A binder for the Fic family protein from Ferrimicrobium faced a chemically mixed surface, where helices bearing nonpolar side chains ran alongside a loop rich in acidic ones. Burying nonpolar groups is generally favorable, but stripping water from a charge is costly unless a partner replaces it.

Target sequence: MIRPSLALIVIINTSVRDPDEFFDDEDDLDRVERVLQASENISDPILLAGLLMSRLARSQAFTEGNKRTALAVAHFVLQANGYDPEIYIPPDDTRISDYLLLAARGDNVEQEIIGVMASNAGALRAGQETSIPRSKRDFGFGSVT

Starting binder, an 88-residue minibinder: MSEKEEKKEEKYRKRFEKAMAELMEEVLNNPDLSFEEKKKMVESIRDLLETARKIRNFDFFPDFDILFDLLKDKIKKRDKKKEKKKKK

Folding the sequences together gives this model.
């Protein structure tokens, strides 16, 4: 399973911030490392994406862009592991942005975020065999073939 | 074009370049990734950064075609083909 690293998360945060938002000497990258270490035992990419989204936003590790970073990291985890991010996190699903706001305020909303992602995959279930679209279009990068 | 804006842009660029160099080194040297997995990871990182640009509407992204060339044969890495985005 492909996982984000500290360097990737720093690049993502840098990419989502305006240059005039930089007070990078105040970012707390140890918080990012702690979030990554606490999630090392998660082997389901969908679960990992939802957990990282909530925990990165909640960590307030960056002076700016914590919500946007959390969202983009979740996109990475899904996409790199063979899942379509737009199925699980459609760009027009306002529930994700609402939960990200709550996470940034300190709420633990990881179950709610994962629930939204599962609900979005379940909407495809009406026309499919499986509830999670890890199907034919996306091999699934799966750590084992 | 104020001096404050240039200083912030320089901080942004230095942070991006440092983190990108570290990330590419992690990918290239990761013993747990096959060559195909490394290739897909680099492609996924490129796609992700394009998505992050849409989220932020940001124009500073490096040209990832240059980074792909650097993954393999380090062409001109001393001179760095680092150019502002949309460079040739």

All structures were computed, as was every judgment of whether a change strengthened, weakened or preserved binding; nothing was measured. Each mutant was built on, and compared with, the best design so far, called the working design. The starting binder had no reliably predicted position on the target.

## Mutant 1: position 56

The binder received threonine in place of Arg56, a second-helix residue with no assignable contacts. The change was predicted to be affinity-neutral and was not kept. The complex remained undefined, so this said little about the position.

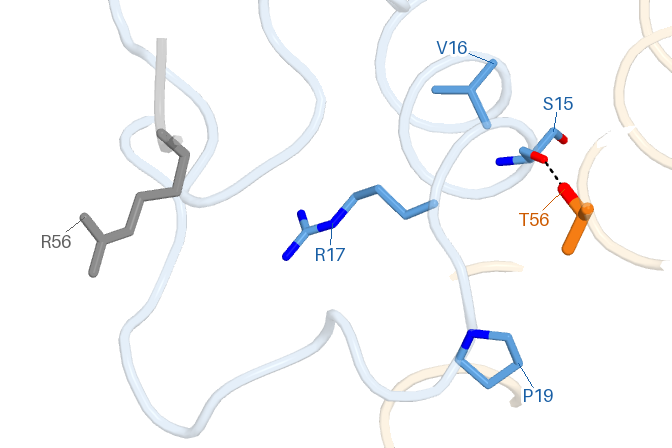
Threonine in place of Arg56 near target Val16 and Arg17, with the old binder overlaid on the new pose (old side chain gray, new orange, target residues blue). These views use one predicted model apiece and draw its polar contacts as dashes; some don't hold up in repeat predictions, and the text doesn't count them.

## Mutant 2: position 12

Leucine went in place of Tyr12, in the binder's first helix, again without known partners. Computed binding was equivalent, and tyrosine stayed. No dependable docking arrangement emerged.

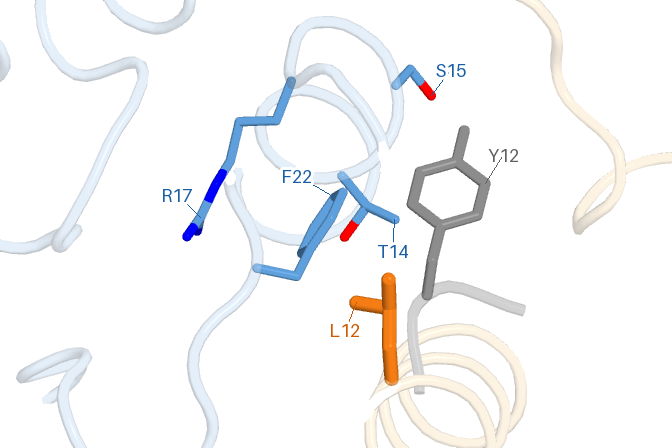
Leucine in place of Tyr12, with target Thr14, Arg17 and Phe22.

## Mutant 3: position 58

This mutant carried tyrosine in place of Phe58, a binder loop residue whose contacts were also unknown. The predicted verdict was inconsequential. The added hydroxyl left the binder's placement uncertain and was dropped.

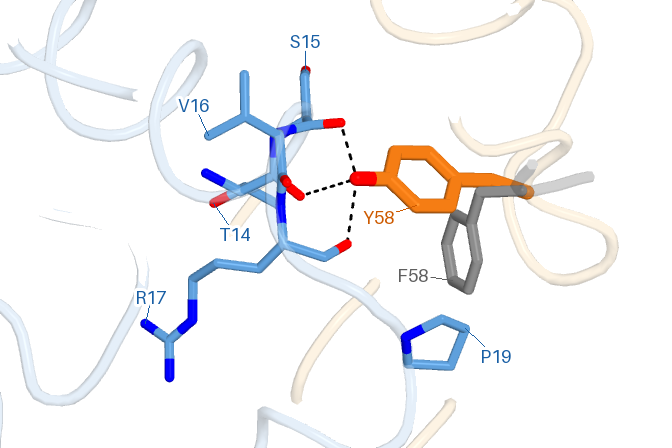
Tyrosine in place of Phe58 near target Ser15 and Val16, with the old binder overlaid on the new pose.

## Mutant 4: position 44

Threonine went in place of Ser44, in the second helix of the still unplaced binder. The mutant was predicted to bind more tightly and became the working design. A defined complex appeared, with Thr44 against target Phe76, Gln79 and Ala80. Its extra methyl group plausibly supplied a snug nonpolar contact on that helix.

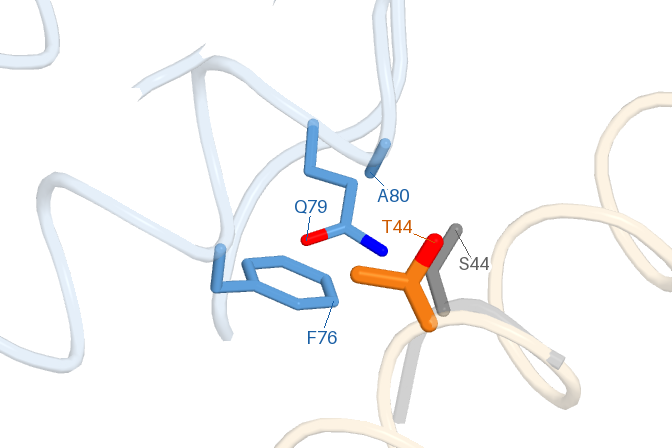
Threonine in place of Ser44, with target Phe76, Gln79 and Ala80.

## Mutant 5: position 44

Next came glutamine in place of Thr44, which rested on target Phe76, Gln79 and Ala80. The modelled complex bound less tightly, so threonine stayed. The binder's placement became uncertain again. With serine apparently too small and glutamine perhaps too long and polar, this spot seemed to suit a compact, branched side chain.

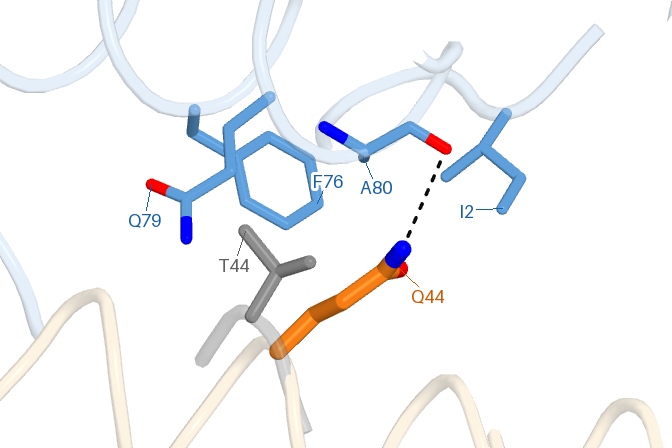
Glutamine in place of Thr44, with target Phe76, Gln79 and Ala80.

## Mutant 6: position 41

Glutamine went in place of Met41, which reached from the binder's second helix to target Ile2 and Phe76. This was a predicted downgrade and was discarded. No reliable complex remained. Glutamine resembles methionine in size, so the likely trouble was a polar amide between nonpolar partners.

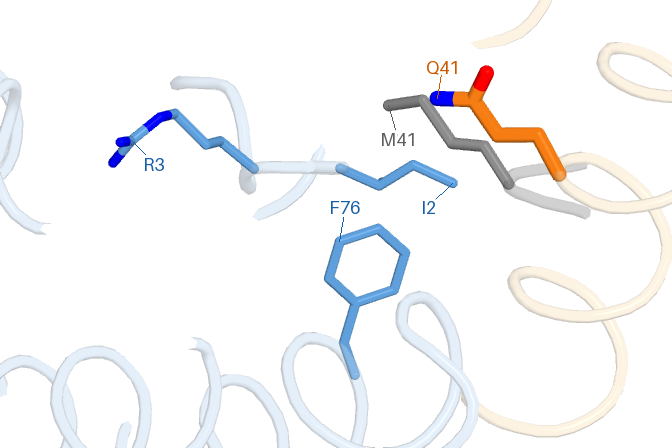
Glutamine in place of Met41, with target Ile2 and Phe76.

## Mutant 7: positions 20 and 41

The binder took phenylalanine in place of Met20, a first-helix residue touching target Ile11, and aspartate in place of Met41, which touched target Ile2 and Phe76. Predicted affinity fell sharply, and neither was kept. The docking arrangement was lost. Burying aspartate would be costly, consistent with the glutamine result, but the bulky ring may also have contributed.

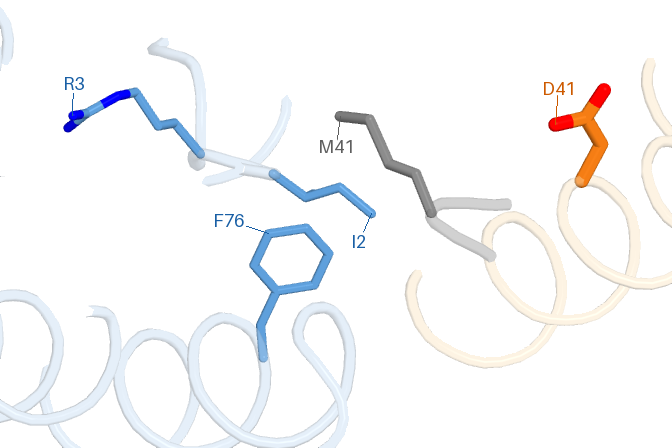
Aspartate in place of Met41 near target Ile2 and Phe76, with the mutant overlaid on the earlier pose.

## Mutant 8: position 26

Arginine went in place of the binder's Glu26, which hydrogen-bonded from the first helix to target Ser5. Computed binding was far worse, and glutamate stayed. The binder no longer docked convincingly. A carboxylate readily accepts a hydrogen bond from serine, a role that arginine, a longer, positively charged donor, probably could not fill.

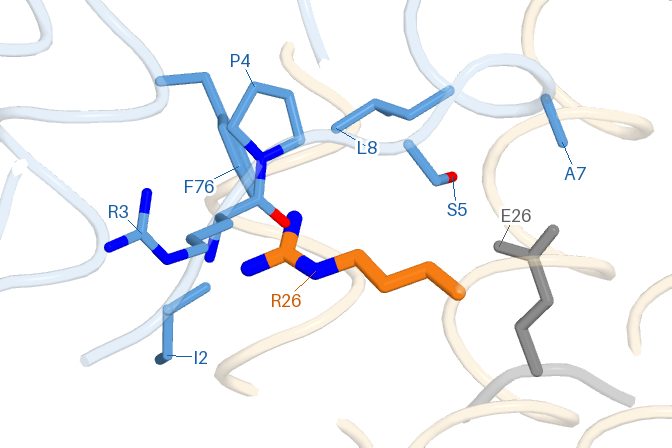
Arginine in place of Glu26 near target Arg3 and Ser5, with the mutant overlaid on the earlier pose.

## Mutant 9: positions 16 and 60

This mutant combined leucine in place of Phe16, which lay against target Ile11 and Thr14, with methionine in place of Phe60, a binder loop residue without persistent target contact. The pair was predicted to be detrimental and was dropped. Leu16 kept the same partners, and Met60 found no lasting ones. Leucine may have covered less surface, but the two effects could not be separated.

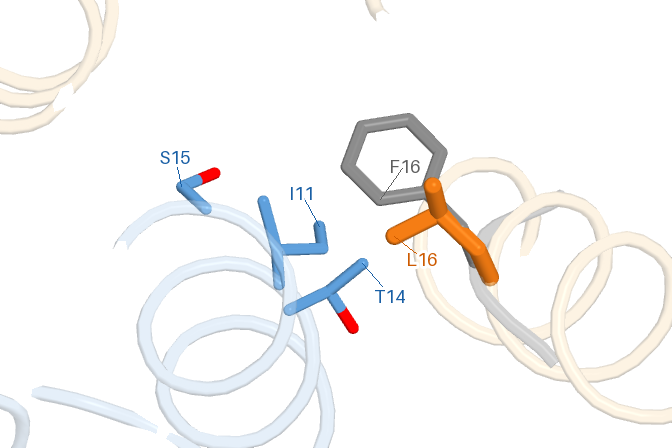
Leucine in place of Phe16, with target Ile11 and Thr14.

## Mutant 10: position 12

Glutamate went in place of Tyr12, which now leaned on target Phe22. Predicted binding was essentially indistinguishable, so tyrosine remained. Glu12 also touched Phe22, suggesting that this contact did not require an aromatic ring.

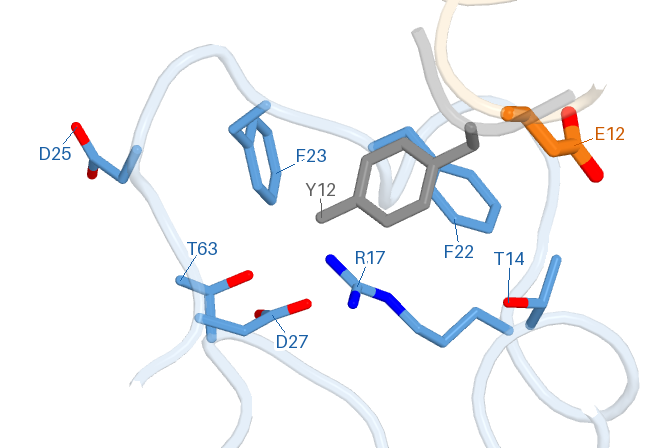
Glutamate in place of Tyr12, with target Thr14, Arg17 and Phe22.

## Mutant 11: position 45

Leucine went in place of Ile45, a second-helix residue contacting target Leu8 and Phe76. The modelled complex bound more tightly, and the change was carried forward. Leu45 met target Ile11 instead. Leucine branches farther from the backbone and favors helices more than isoleucine, so better fit or a steadier helix could have been responsible.

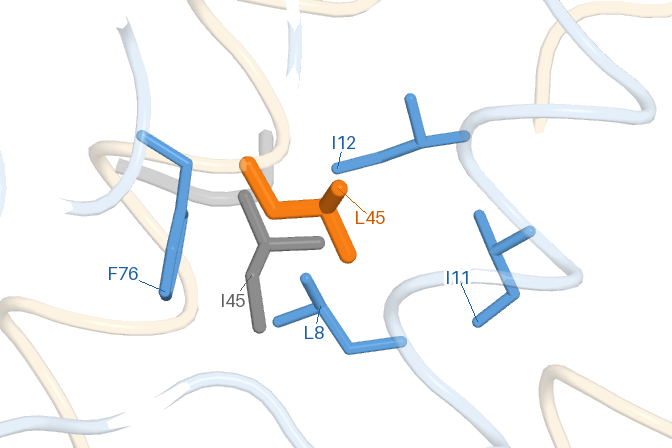
Leucine in place of Ile45, with target Leu8, Ile11 and Phe76.

## Mutant 12: position 37

The binder received glutamine in place of Glu37, which touched target Ile2 from the second helix. This was a predicted upgrade and joined the working design. Gln37 had the same partner, so the contacts did not explain the gain, although a neutral amide may be easier to seat beside isoleucine.

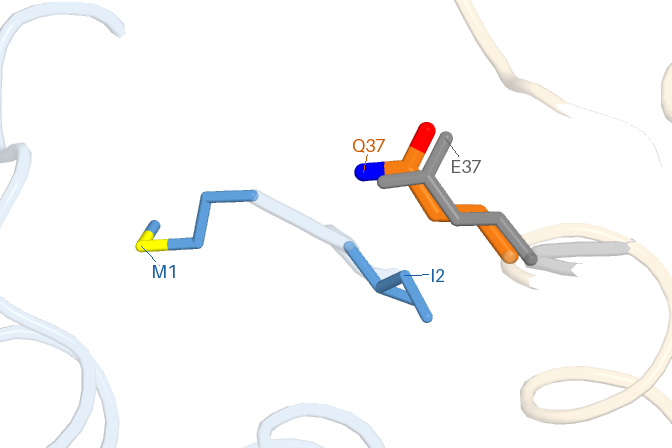
Glutamine in place of Glu37, with target Met1 and Ile2.

## Mutant 13: position 49

Valine went in place of Leu49, another second-helix contact with target Ile11. The change was affinity-neutral in the prediction, and leucine stayed. Val49 touched target Ser15 instead. Binder Met41 and Leu45 picked up target Leu8 and Ile12, respectively, while binder Asp47 lost a hydrogen bond to target Gln79. The repacking may have offset the smaller side chain.

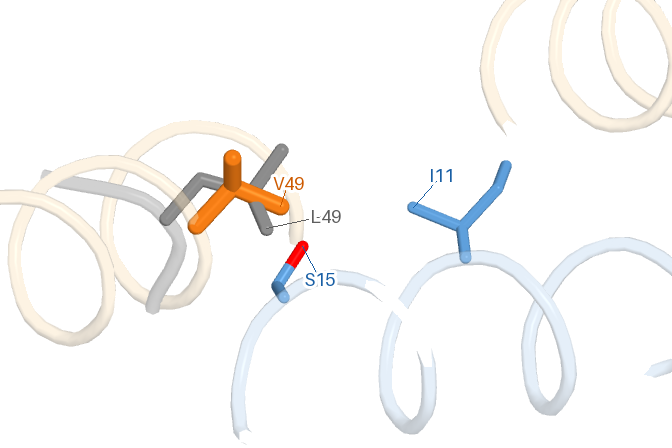
Valine in place of Leu49, with target Ile11 and Ser15.

## Mutant 14: positions 12 and 41

This mutant had arginine in place of Tyr12 and leucine in place of Met41. The tyrosine had touched target Thr14, Pro19 and Phe22 and hydrogen-bonded to the Thr14 backbone; the methionine had touched target Ile2 and Phe76. Computed binding was better, and both were kept. Arg12 lay on Pro19 and Phe22 without that hydrogen bond, and Leu41 retained both partners. Leucine preserved the nonpolar character at 41, and arginine may have suited the acidic loop, but neither was tested alone.

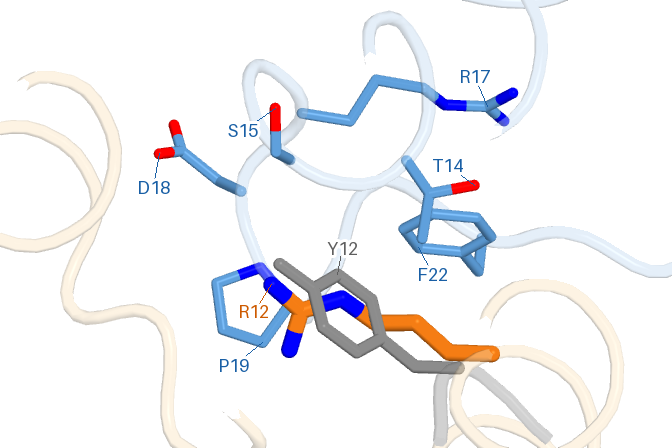
Arginine in place of Tyr12, with target Thr14, Pro19 and Phe22.

## Mutant 15: positions 15 and 22

The first helix took methionine in place of Arg15 and lysine in place of Glu22, which only grazed target Ala7. Arg15 had touched target Val10 and Phe22, hydrogen-bonded to Asn13 and formed a salt bridge with Asp27, while sitting near the target's positive Arg17. The predicted effect was negligible, and neither was kept. Met15 rested on target Thr14 and Phe22, and Lys22 on Ala7. Binder Lys11 gained target Phe22 and the Asp25 backbone, and binder Ala19 gained Ala7. New packing and relieved repulsion perhaps balanced the lost polar bonds.

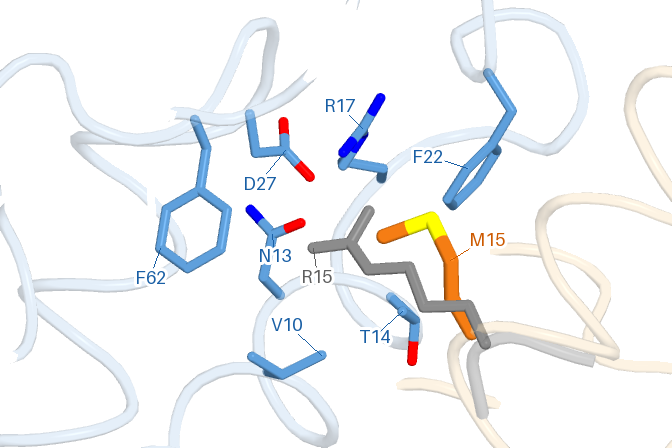
Methionine in place of Arg15, with target Thr14, Arg17, Phe22 and Asp27.

## Mutant 16: position 60

Tyrosine went in place of Phe60, the binder loop residue lacking a stable target partner. The mutant was predicted to bind far more loosely and was discarded. Its placement became unreliable, which the contacts did not explain. Phe60 may have supported the binder's own fold.

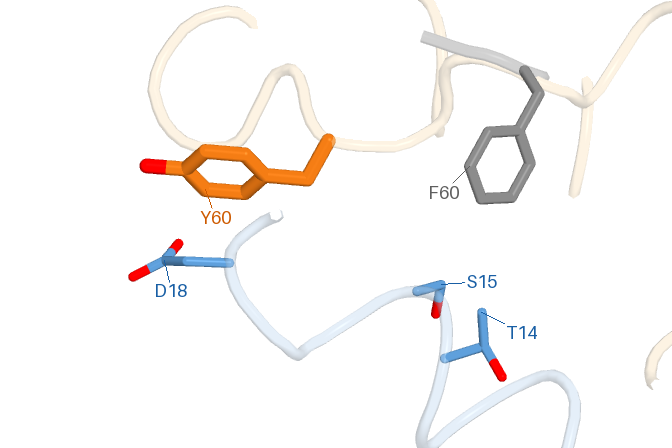
Tyrosine in place of Phe60 near target Ser15 and Asp18, with the mutant overlaid on the earlier pose.

## Mutant 17: positions 15 and 52

The binder received isoleucine in place of Arg15, whose target partners included Val10, Asn13, Phe22 and Asp27, and leucine in place of Ala52, which touched target Ser15 from the second helix. The modelled complex bound more tightly, and both were carried forward. Ile15 met target Thr14 and Phe22, while Leu52 spanned Ser15 and Val16. Binder Lys11 gained a hydrogen bond to the target's Asp25 backbone, though binder Asp47 and Leu48 lost target Gln79 and Phe76, respectively. Added nonpolar coverage was a plausible cause, but credit belonged to the pair.

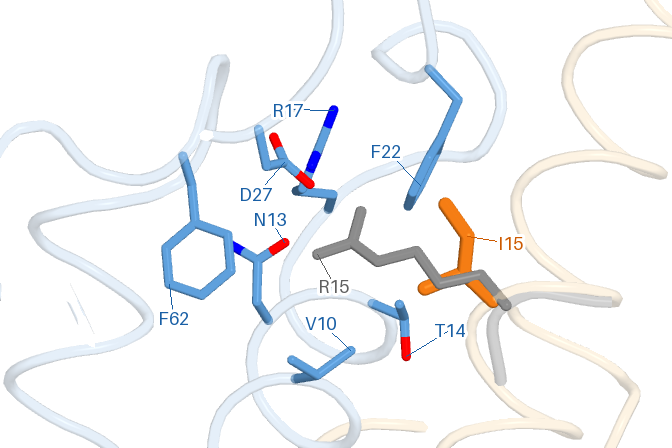
Isoleucine in place of Arg15, with target Thr14, Arg17, Phe22 and Asp27.

## Mutant 18: position 40

Glutamine went in place of Lys40, a second-helix residue touching target Ile2 and Ala80. The change was computed to be neutral, and lysine stayed. Gln40 kept both partners, although binder Leu52 lost target Ser15. The side chain's hydrocarbon stem probably mattered more than its charge.

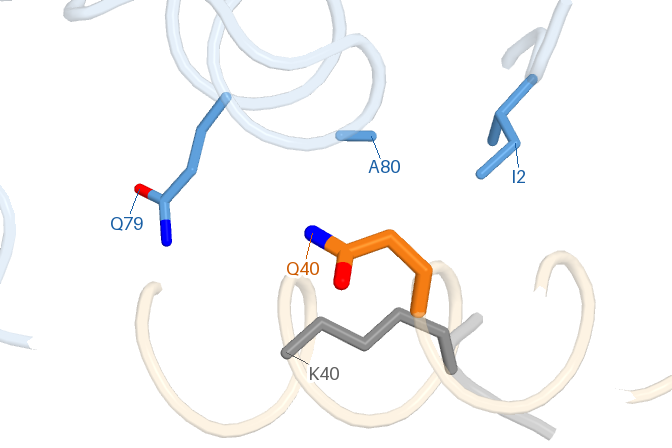
Glutamine in place of Lys40, with target Ile2 and Ala80.

## Mutant 19: position 49

Alanine went in place of Leu49, which rested on target Ile11. Predicted affinity dropped steeply, and leucine was retained. Ala49 had no lasting target contact. Binder Gln37 and Leu41 lost target Ile2, and binder Arg12 lost its hydrogen bond to the target's Arg17 backbone. Binder Lys11 gained loop contacts, including a salt bridge with target Glu26, without making up the loss. Since valine was tolerated, alanine probably fell below the bulk needed here.

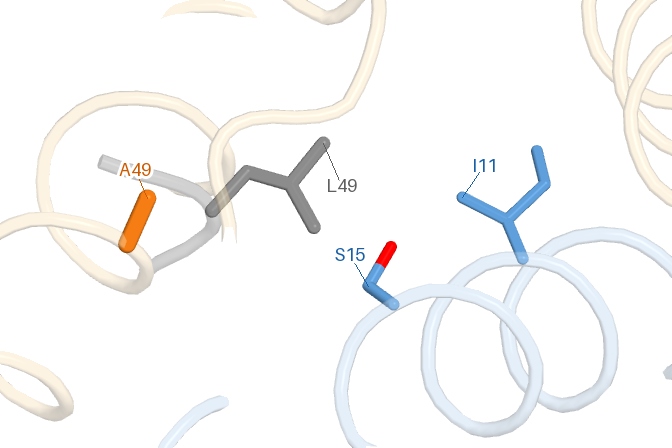
Alanine in place of Leu49, with target Ile11 and Ser15.

## What this target wanted

The best design was mutant 17, predicted to bind far better than the start, with a confidently modelled interface. It carried Arg12, Ile15, Gln37, Leu41, Thr44, Leu45 and Leu52.

Final binder: MSEKEEKKEEKRRKIFEKAMAELMEEVLNNPDLSFEQKKKLVETLRDLLETLRKIRNFDFFPDFDILFDLLKDKIKKRDKKKEKKKKK

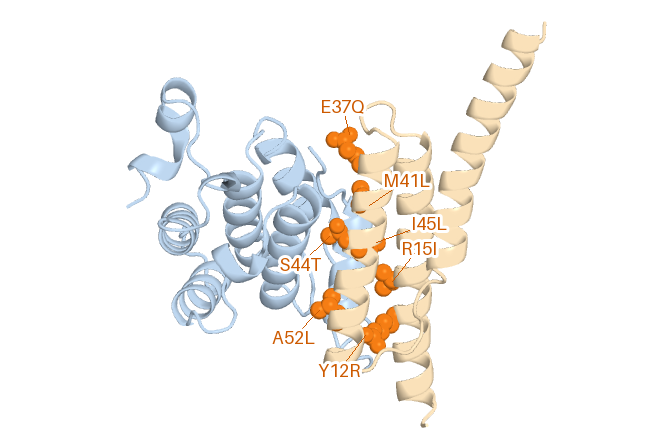
The final complex, with the target pale blue, the binder pale orange and side chains differing from the start as orange spheres.

The predictions favored a nonpolar core around target Ile11, formed by binder Phe16, Ala19, Met20, Leu23, Leu45 and Leu49. Position 49 tolerated leucine or valine. Toward target Ile2 and Phe76, they favored methionine or leucine at binder position 41, compact threonine at 44, and glutamine over glutamate at 37. Binder Ile15 and Leu52, favored as a pair, extended the packing to target Phe22 and Val16.

Polar contacts bordered this core. Binder Glu26 hydrogen-bonded to target Ser5, binder Lys11 and Arg12 bonded to the target's backbone, and binder Arg56 paired with target Asp18. Positions 12 and 40 appeared comparatively forgiving.

The predictions argued against polar side chains at binder position 41, serine or glutamine at 44, alanine at 49 and charge reversal at 26. They also favored leaving the phenylalanines at 16 and 60 alone, even though Phe60 made no lasting contact with the target.